Reading a minibinder interface against a CHRD domain

A tyrosine sits on one strand of this target, offering a flat ring to pack against and a hydroxyl for hydrogen bonds. Around it lie methionines, other aromatic rings and scattered charges. The target is a CHRD domain-containing protein from Pedobacter, possibly just one domain of it, and the binder has 66 residues in three helices. All structures and changes in binding here come from computation, not experiment.

Target sequence: MNLFTLKRHCLMPALALLFFSSCKKDTYTSDVFVKKQWKVDLSASKVLPAISGRTDHAVAMVYLMDNMEVHYDIYFDKALENNDAPGNAKIFLGTETTSGAVFIDLKTPAFNAERESSGSVPVDAATASKLQSEKIYLQISSAQQPNGLVRGQLN

Starting binder: QKEKPTPEEQKFLFALLAIKALDKSEEKDAYIRTAKKAAKIAKRLIASGQKERYQKYLDKYEKYLQ

A model of the two together, with the target as the first chain:
């Protein structure tokens, strides 16, 4: 009866060596942590200067990792209007009402059939600090809107 | 000796890190979406011949596929 409480089934090895499995970490995630995360709602209505005739929307989860990487998950919640195609995402310096310099080029992989793109880029300590303190926004370009289709503020 | 993770394994590792962080936050929709993504990636890794390593993650997260 008490052997069942050893959780042999959870970390149970193949046979009688069930206890060894409980001490083994076999993932690469054990020593890396998310320092900060952002949920960004990006909309065409926030693009500056204004673009007309577009109502596209995207969601991005952005993560600053303690290993000095920025990871991101981006998706469009509906098909792009006008048979457009999503392009690259960049983080810029700027407020909700200003436009500034490119801060981080995310170098987004092509969006897949589910309209998702995910990846990571390395950042240095100064960039990581500014991610947490500066007014910054995320913007995604498209084939028809190469200067920006959707925009959303991080800080 | 350990080899570098493949691009697909890297996507999976990121999903796990995000789930760990989102579990501590109030972002329930992001958690669910990320858990679903982890299940989908685990399925692909299993299909590519890595069942022993990734089946436990599919078992954990497959509920988010339905």
């Amino acid at each position: 009866m008490n052997l069942f409480t050893l959780k042999r089934h959870c970390l149970m090895p193949a046979l009688a060596l069930l206890f060894f499995s409980s001490c083994k970490k076999d993932t690469y995630t054990s020593d890396v942590f998310v320092k900060k995360q952002w949920k960004v709602d990006l909309s065409a209505s926030k693009v500056l200067p204004a673009i007309s005739g577009r109502t596209d929307h995207a969601v991005a989860m952005v993560y600053l990792m303690d290993n000095m990487e920025v990871h991101y998950d981006i998706y469009f919640d509906k098909a792009l209007e006008n048979n457009d195609a999503p392009g690259n995402a960049k983080i810029f310096l700027g407020t909700e009402t200003t436009s500034g310099a490119v801060f981080i080029d995310l170098k987004t992989p092509a969006f897949n059939a589910e309209r998702e793109s995910s990846g990571s880029v390395p950042v240095d300590a100064a960039t990581a600090s500014k991610l947490q303190s500066e007014k910054i926004y995320l913007q995604i370009s498209s084939a028809q809107q190469p200067n920006g289709l959707v925009r959303g503020q991080l800080n | 000796q350990k080899e570098k993770p493949t691009p697909e394994e890297q996507k999976f590792l990121f999903a796990l890190l995000a789930i760990k962080a989102l579990d501590k936050s109030e972002e329930k929709d992001a958690y669910i979406r990320t858990a679903k993504k982890a299940a989908k990636i685990a399925k692909r890794l299993i299909a590519s011949g890595q069942k022993e390593r990734y089946q436990k993650y599919l078992d954990k997260y497959e509920k988010y596929l339905q």

At the outset, the binder's first helix lies against target Tyr28, Val34, Tyr63, Met65 and His71. Its second reaches target Met61, Asp73, Tyr75 and Glu114, and its third meets target Asp26 and Thr27. Every swap is in the binder, and each mutant is compared with the working design, the best so far.

Problem. What happens when p.Arg33Met in the second helix is combined with p.Lys56Arg in the third?

Solution. The mutant comes out far behind in the prediction. Arg33 originally packs against target Tyr75, and Lys56 forms a salt bridge with target Asp26, but the mutant cannot be placed reliably. Arginine preserves the charge at 56 whereas methionine removes it at 33, making 33 the likelier culprit, though the pair cannot prove it.

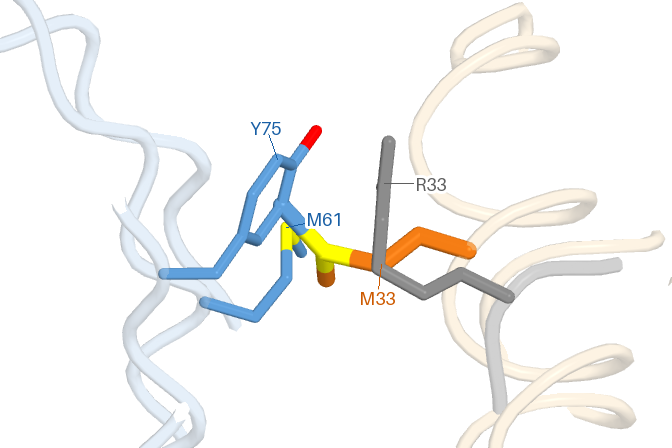
The p.Arg33Met swap near target Met61 and Tyr75, with the old side chain gray, the new one orange and target residues blue. Here and below, any dashes link polar atoms that lie close in one sampled model; the discussion ignores those that don't recur across predictions.

Problem. How does p.Tyr57Leu fare in the third helix?

Solution. It ranks lower. Tyr57 rests on target Thr27, in a loop, and with leucine the binding arrangement becomes uncertain. Leucine may be too short, or lack the flat face, to cover this polar loop.

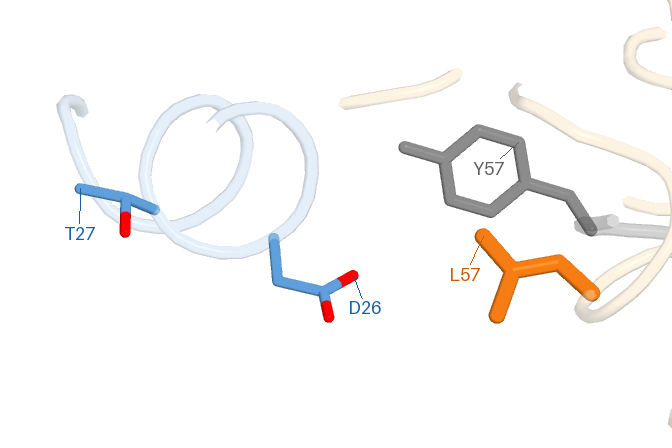
The p.Tyr57Leu swap beside target Asp26 and Thr27.

Problem. What does p.Leu16His do in the first helix?

Solution. The ranking hardly moves. Leu16 only grazes target Thr27, and histidine finds no lasting partner. As the binder shifts, its Phe14 gains packing on target Ser120 and its Ser25 loses a hydrogen bond to target Gln37. Position 16 seems peripheral, and the starting binder remains the working design.

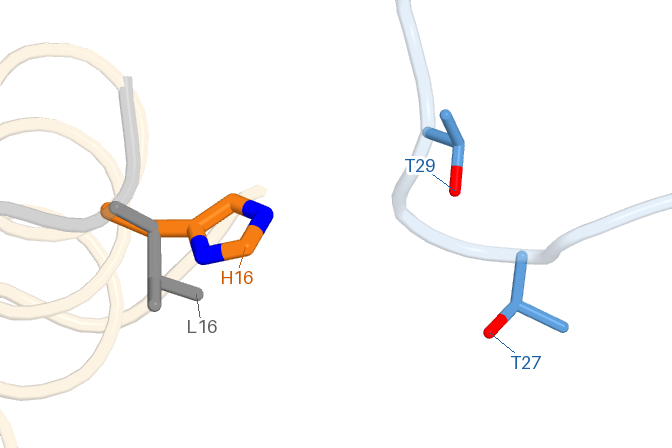
The p.Leu16His swap near target Thr27 and Thr29.

Problem. What follows from p.Ala21His, at the end of the first helix?

Solution. The prediction puts this mutant behind. Ala21 packs against target Val34, while the histidine version has no dependable placement. Alanine brings a helix very close to its partner, so a ring here probably runs out of room.

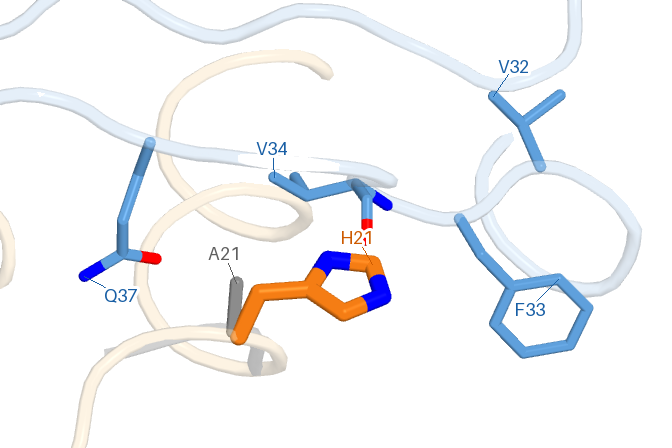
The p.Ala21His swap laid onto the earlier pose, with target Val32, Phe33, Val34 and Gln37.

Problem. How do p.Glu3Ile, near the N terminus, and p.Phe14His, in the first helix, perform together?

Solution. They rank much lower. Glu3 has no regular target partner, whereas Phe14 packs on target His71; after the swaps, the complex is poorly defined. A smaller, more polar ring at 14 could weaken that packing, but its effect is not separated from that of Ile3.

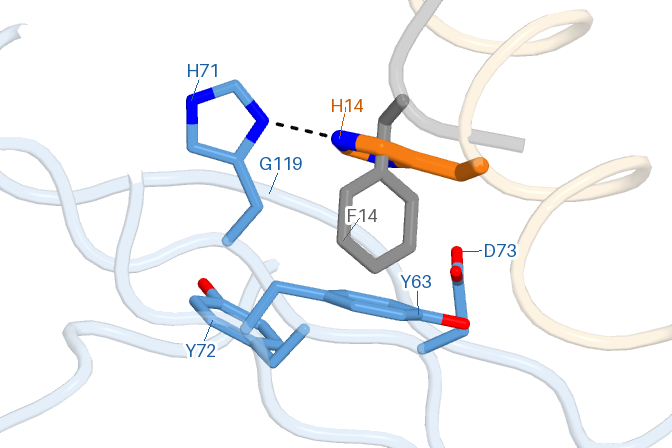
The p.Phe14His swap with target Tyr63, His71 and Asp73.

Problem. What is the effect of p.Arg33Ile?

Solution. This mutant falls behind in the prediction. Arginine lies against target Tyr75, and no trustworthy pose emerges with isoleucine. A short, branched hydrocarbon apparently cannot replace a long side chain whose flat, charged tip suits an aromatic ring.

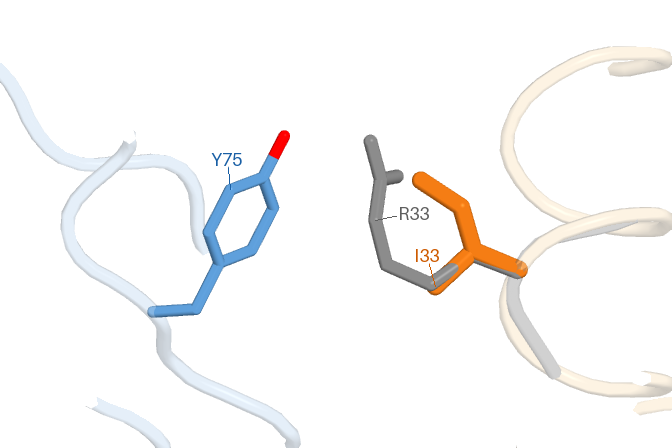
The p.Arg33Ile swap laid onto the earlier pose beside target Tyr75.

Problem. And p.Arg33Lys?

Solution. Lysine also ranks lower, and the arginine's packing on target Tyr75 again gives way to an uncertain pose. Positive charge alone is therefore not enough. Methionine, isoleucine and lysine all lack arginine's planar guanidinium group, which suggests that its shape and hydrogen bonding matter.

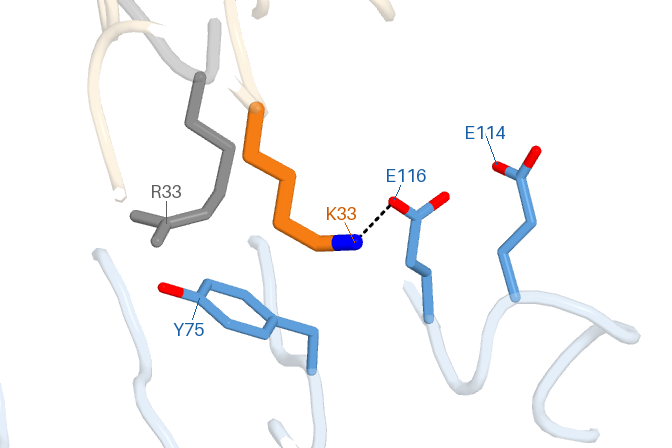
The p.Arg33Lys swap with target Tyr75, Glu114 and Glu116.

Problem. What comes of p.Lys37Ala in the second helix?

Solution. It comes out about level. Lys37 makes a salt bridge with target Asp73 and a hydrogen bond to target Ser118. Alanine merely brushes target Met61 and Tyr75, and the binder adopts a different pose. The lost bonds may be worth little, or the new arrangement may compensate. The swap is not kept.

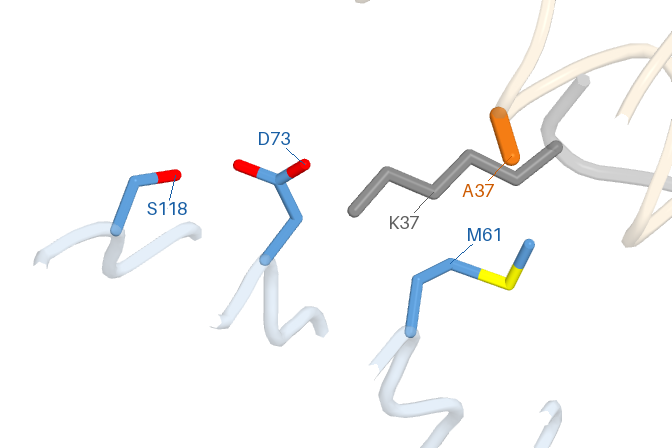
The p.Lys37Ala swap with target Met61, Asp73 and Ser118.

Problem. Where does the mutant rank with p.Leu13Ile in the first helix and p.Leu22Gln in the loop after it?

Solution. It roughly ties with the working design. Ile13 packs on target Tyr28 as leucine does. Gln22 trades leucine's packing on target Met61 and Tyr63 for a hydrogen bond to Tyr63, and a shift brings binder Tyr57 into packing and hydrogen bonding with target Asp26. Gains and losses may cancel, and neither swap is carried forward.

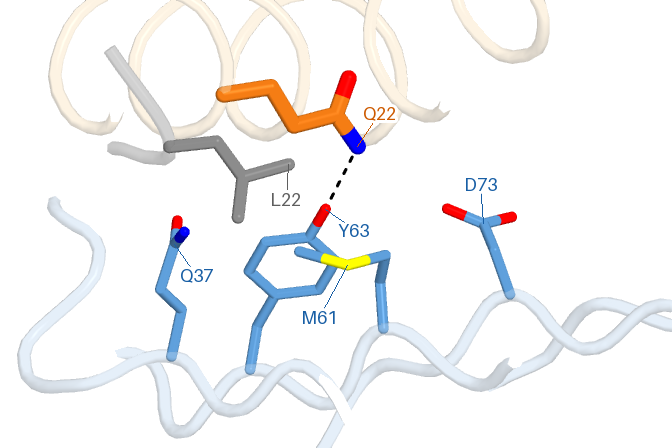
The p.Leu22Gln swap among target Gln37, Met61, Tyr63 and Asp73.

Problem. What does p.Phe14Tyr change?

Solution. The mutant comes out ahead in the prediction and becomes the working design. Phenylalanine packs on target His71. In a shifted pose, tyrosine keeps that contact, adds packing on target Met65, Glu69 and Ser120, and hydrogen bonds to target Asn67 and Glu69. A full-sized ring with a polar tip plausibly suits a patch where nonpolar surface meets polar side chains.

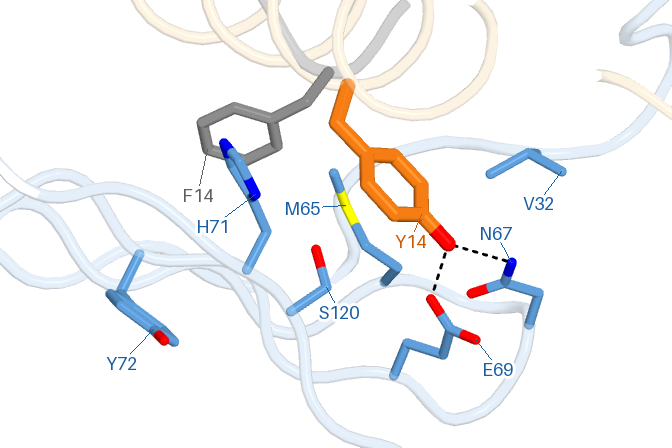
The p.Phe14Tyr swap with target Met65, Asn67, Glu69, His71 and Ser120.

Problem. With Tyr14 in place, how does p.Ala21Ser compare?

Solution. It ranks higher and is kept. Where alanine packs on target Val34, serine packs on target Met61, hydrogen bonds to target Tyr63 and makes a backbone hydrogen bond to target Lys39. The binder shifts, so its Leu17 now meets target Val34 and Tyr63, with a backbone bond to the latter. Its Tyr14 gives up the bond to target Asn67 and packing on target Glu69 and Ser120. Unlike histidine, serine seems small enough to add a polar group without crowding.

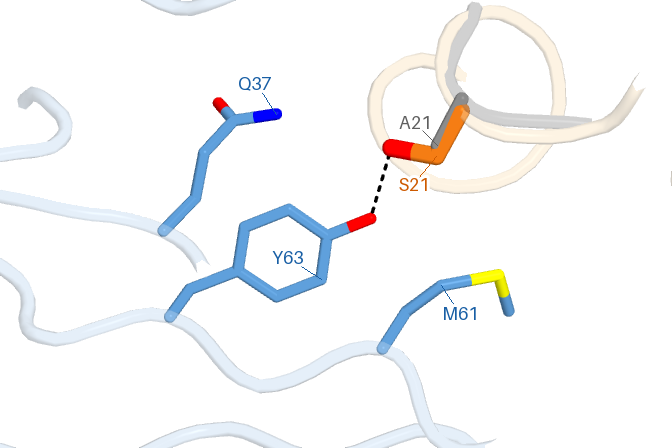
The p.Ala21Ser swap with target Gln37, Met61 and Tyr63, the old binder laid onto the new pose.

Problem. What results from p.Lys20Pro in the first helix together with p.Lys60Ile in the third?

Solution. The pair lands far behind in the prediction. Neither lysine holds a steady target contact, yet the mutant has no reliable pose, so lost contacts do not explain the drop. Proline lacks the backbone NH that a helix needs and may distort the stretch carrying binder Leu17 and Ser21, although Ile60 could contribute too.

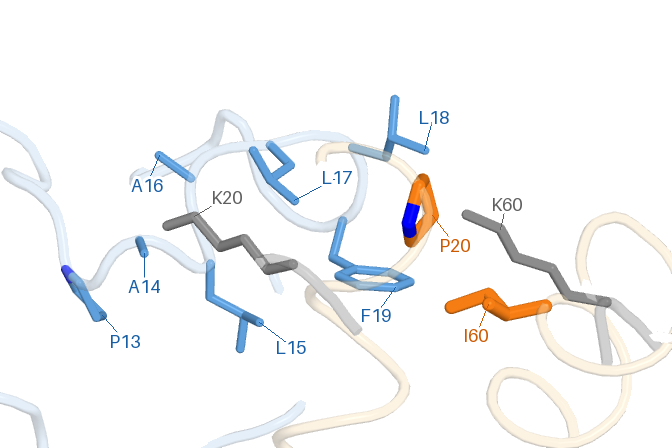
The p.Lys20Pro and p.Lys60Ile mutant laid onto the earlier pose, with target residues Pro13 through Phe19.

Problem. How is p.Gln10Glu, early in the first helix, received?

Solution. It ranks far lower. Glutamine lightly touches target Asn67 and Glu69, and glutamate puts a negative charge close to that same Glu69. The binder moves, losing Tyr14's hydrogen bond to target Glu69, Leu17's backbone bond to target Tyr63 and Ser21's packing on target Met61. New contacts, from binder Glu27 to target Lys39 and binder Arg33 to target Tyr75 and Glu114, do not make up for this. Charge repulsion is the likely cause.

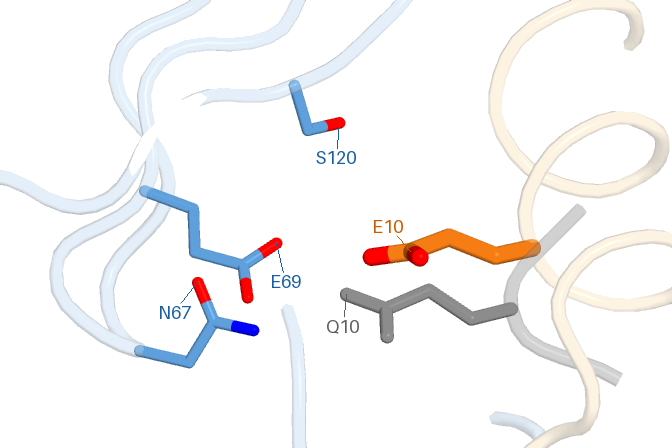
The p.Gln10Glu swap near target Asn67, Glu69 and Ser120.

Problem. What do p.Ala18Ser in the first helix and p.Thr34Phe in the second do together?

Solution. They come out ahead in the prediction, and both join Tyr14 and Ser21 in the working design. Ala18 only skims target Met61, Tyr63 and Asp73, whereas serine packs on Met61 and hydrogen bonds to Tyr63 through both side chain and backbone. Thr34 has no steady partner, but phenylalanine spreads across target Met61, Asp73 and Tyr75.

The pose adjusts, bringing binder Tyr14 onto target Tyr63, Arg33 onto target Tyr75, and Ser21 into a hydrogen bond with target Gln37. Tyr14 loses its bond to target Glu69, and binder Leu17 loses its packing on target Val34 and backbone bond to target Tyr63. Both new side chains look useful, so the credit belongs to the pair.

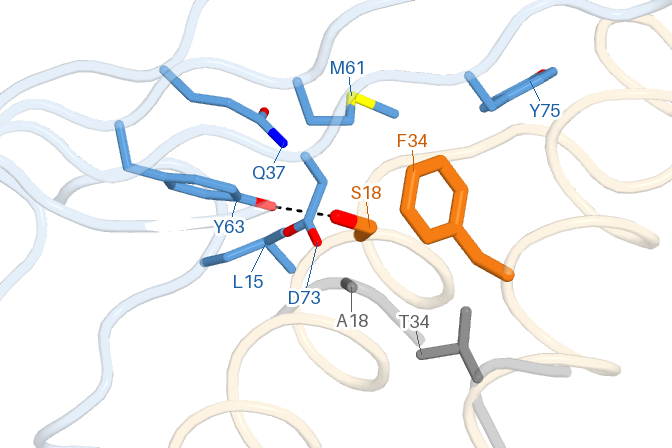
The p.Ala18Ser and p.Thr34Phe swaps with target Met61, Tyr63, Asp73 and Tyr75.

Problem. What about p.Pro5Asp, just before the first helix?

Solution. The prediction shows little difference. Proline packs on target Tyr28, while aspartate makes only glancing contact with target Ser30. After a shift, binder Phe12 covers Tyr28 instead, perhaps compensating; binder Leu17 regains target Val34, and binder Ser18 leaves target Met61. The working design keeps its proline.

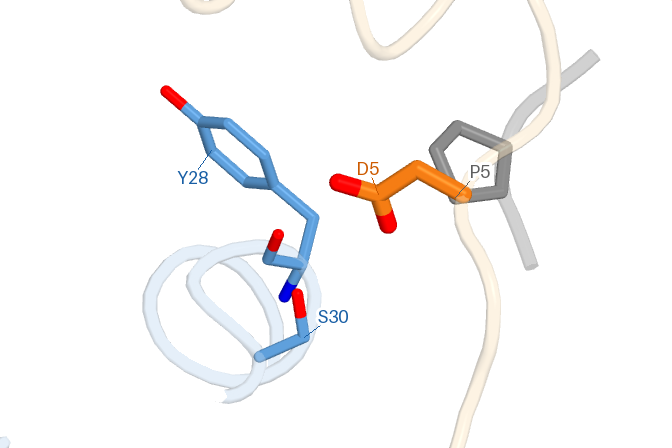
The p.Pro5Asp swap near target Tyr28 and Ser30.

Problem. How does p.Phe34Leu affect the ranking?

Solution. The mutant ranks much lower. Phenylalanine spans target Met61, Asp73 and Tyr75, but leucine retains only Met61, and the binder sits differently. Being hydrophobic appears insufficient: a broad ring probably covers surface that leucine and the original threonine cannot. This supports a role for Phe34, without showing how much Ser18 adds.

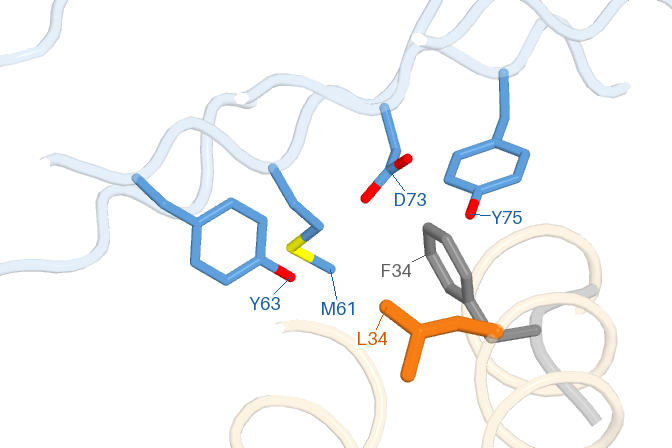
The p.Phe34Leu swap with target Met61, Tyr63, Asp73 and Tyr75.

Problem. What is the outcome of p.Tyr54Ile in the third helix?

Solution. It comes out behind in the prediction. Tyr54 has only slight contact with target Tyr28, isoleucine has no lasting contact, and the pose shifts. So small a loss hardly explains the result; the tyrosine may help support the binder's own fold.

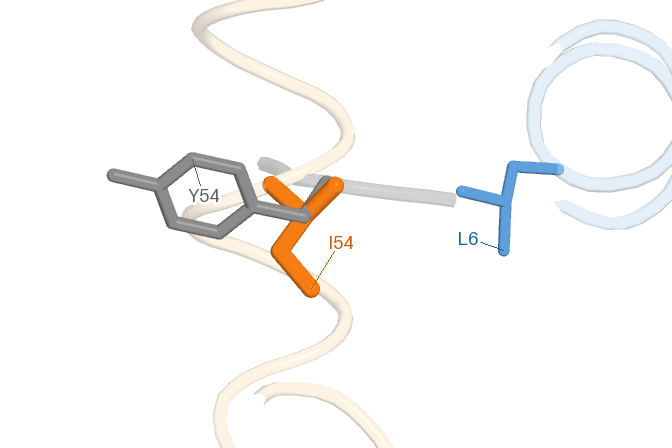
The p.Tyr54Ile swap with target Leu6, the old binder laid onto the new pose.

The best design overall carries p.Phe14Tyr, p.Ala18Ser, p.Ala21Ser and p.Thr34Phe. It ranks far higher than the start in predicted binding, with a confidently modelled interface.

Final binder: QKEKPTPEEQKFLYALLSIKSLDKSEEKDAYIRFAKKAAKIAKRLIASGQKERYQKYLDKYEKYLQ

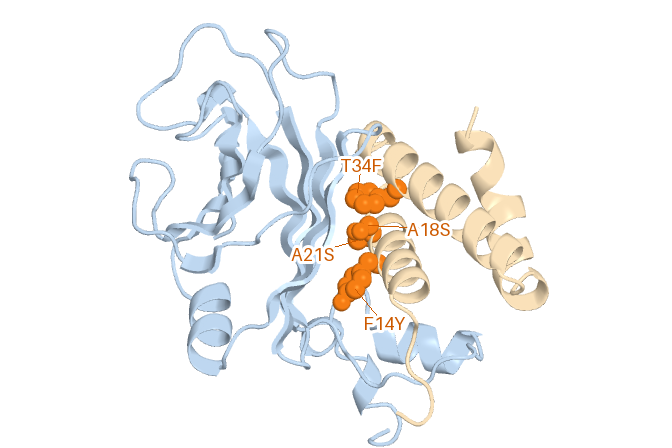
The whole final complex, with the target pale blue, the binder pale orange and side chains that differ from the start shown as orange spheres.

The predictions favor a binder that covers the strands bearing target Met61, Tyr63 and Tyr75 with aromatic rings and small polar side chains. Tyrosine at binder position 14 packs on target Tyr63, Met65 and His71, while phenylalanine at 34 spans target Met61, Asp73 and Tyr75. Between them, binder Leu17 rests on target Tyr63 and Ser18 hydrogen bonds to it. Position 21 favors a small residue, with serine bonding to target Gln37 and, through its backbone, Lys39.

At binder position 33, the predictions prefer arginine, which in the final model lies on target Tyr75, bonds to the backbone of target Phe76 and Glu114, and forms a salt bridge with target Glu116, despite the like charge of target Arg115 nearby. Binder Glu27, Lys37 and Lys40 pair with target Lys39, Asp73 and Glu114 respectively, though Lys37 was dispensable when tried. Positions 5 and 16 also tolerate the swaps tested.

The predictions argue against a negative charge at binder position 10, bulk at 21, leucine at 34, and aliphatic replacements for Tyr54 and Tyr57. Histidine at 14 and proline at 20 are also doubtful choices, although each is seen only alongside another swap.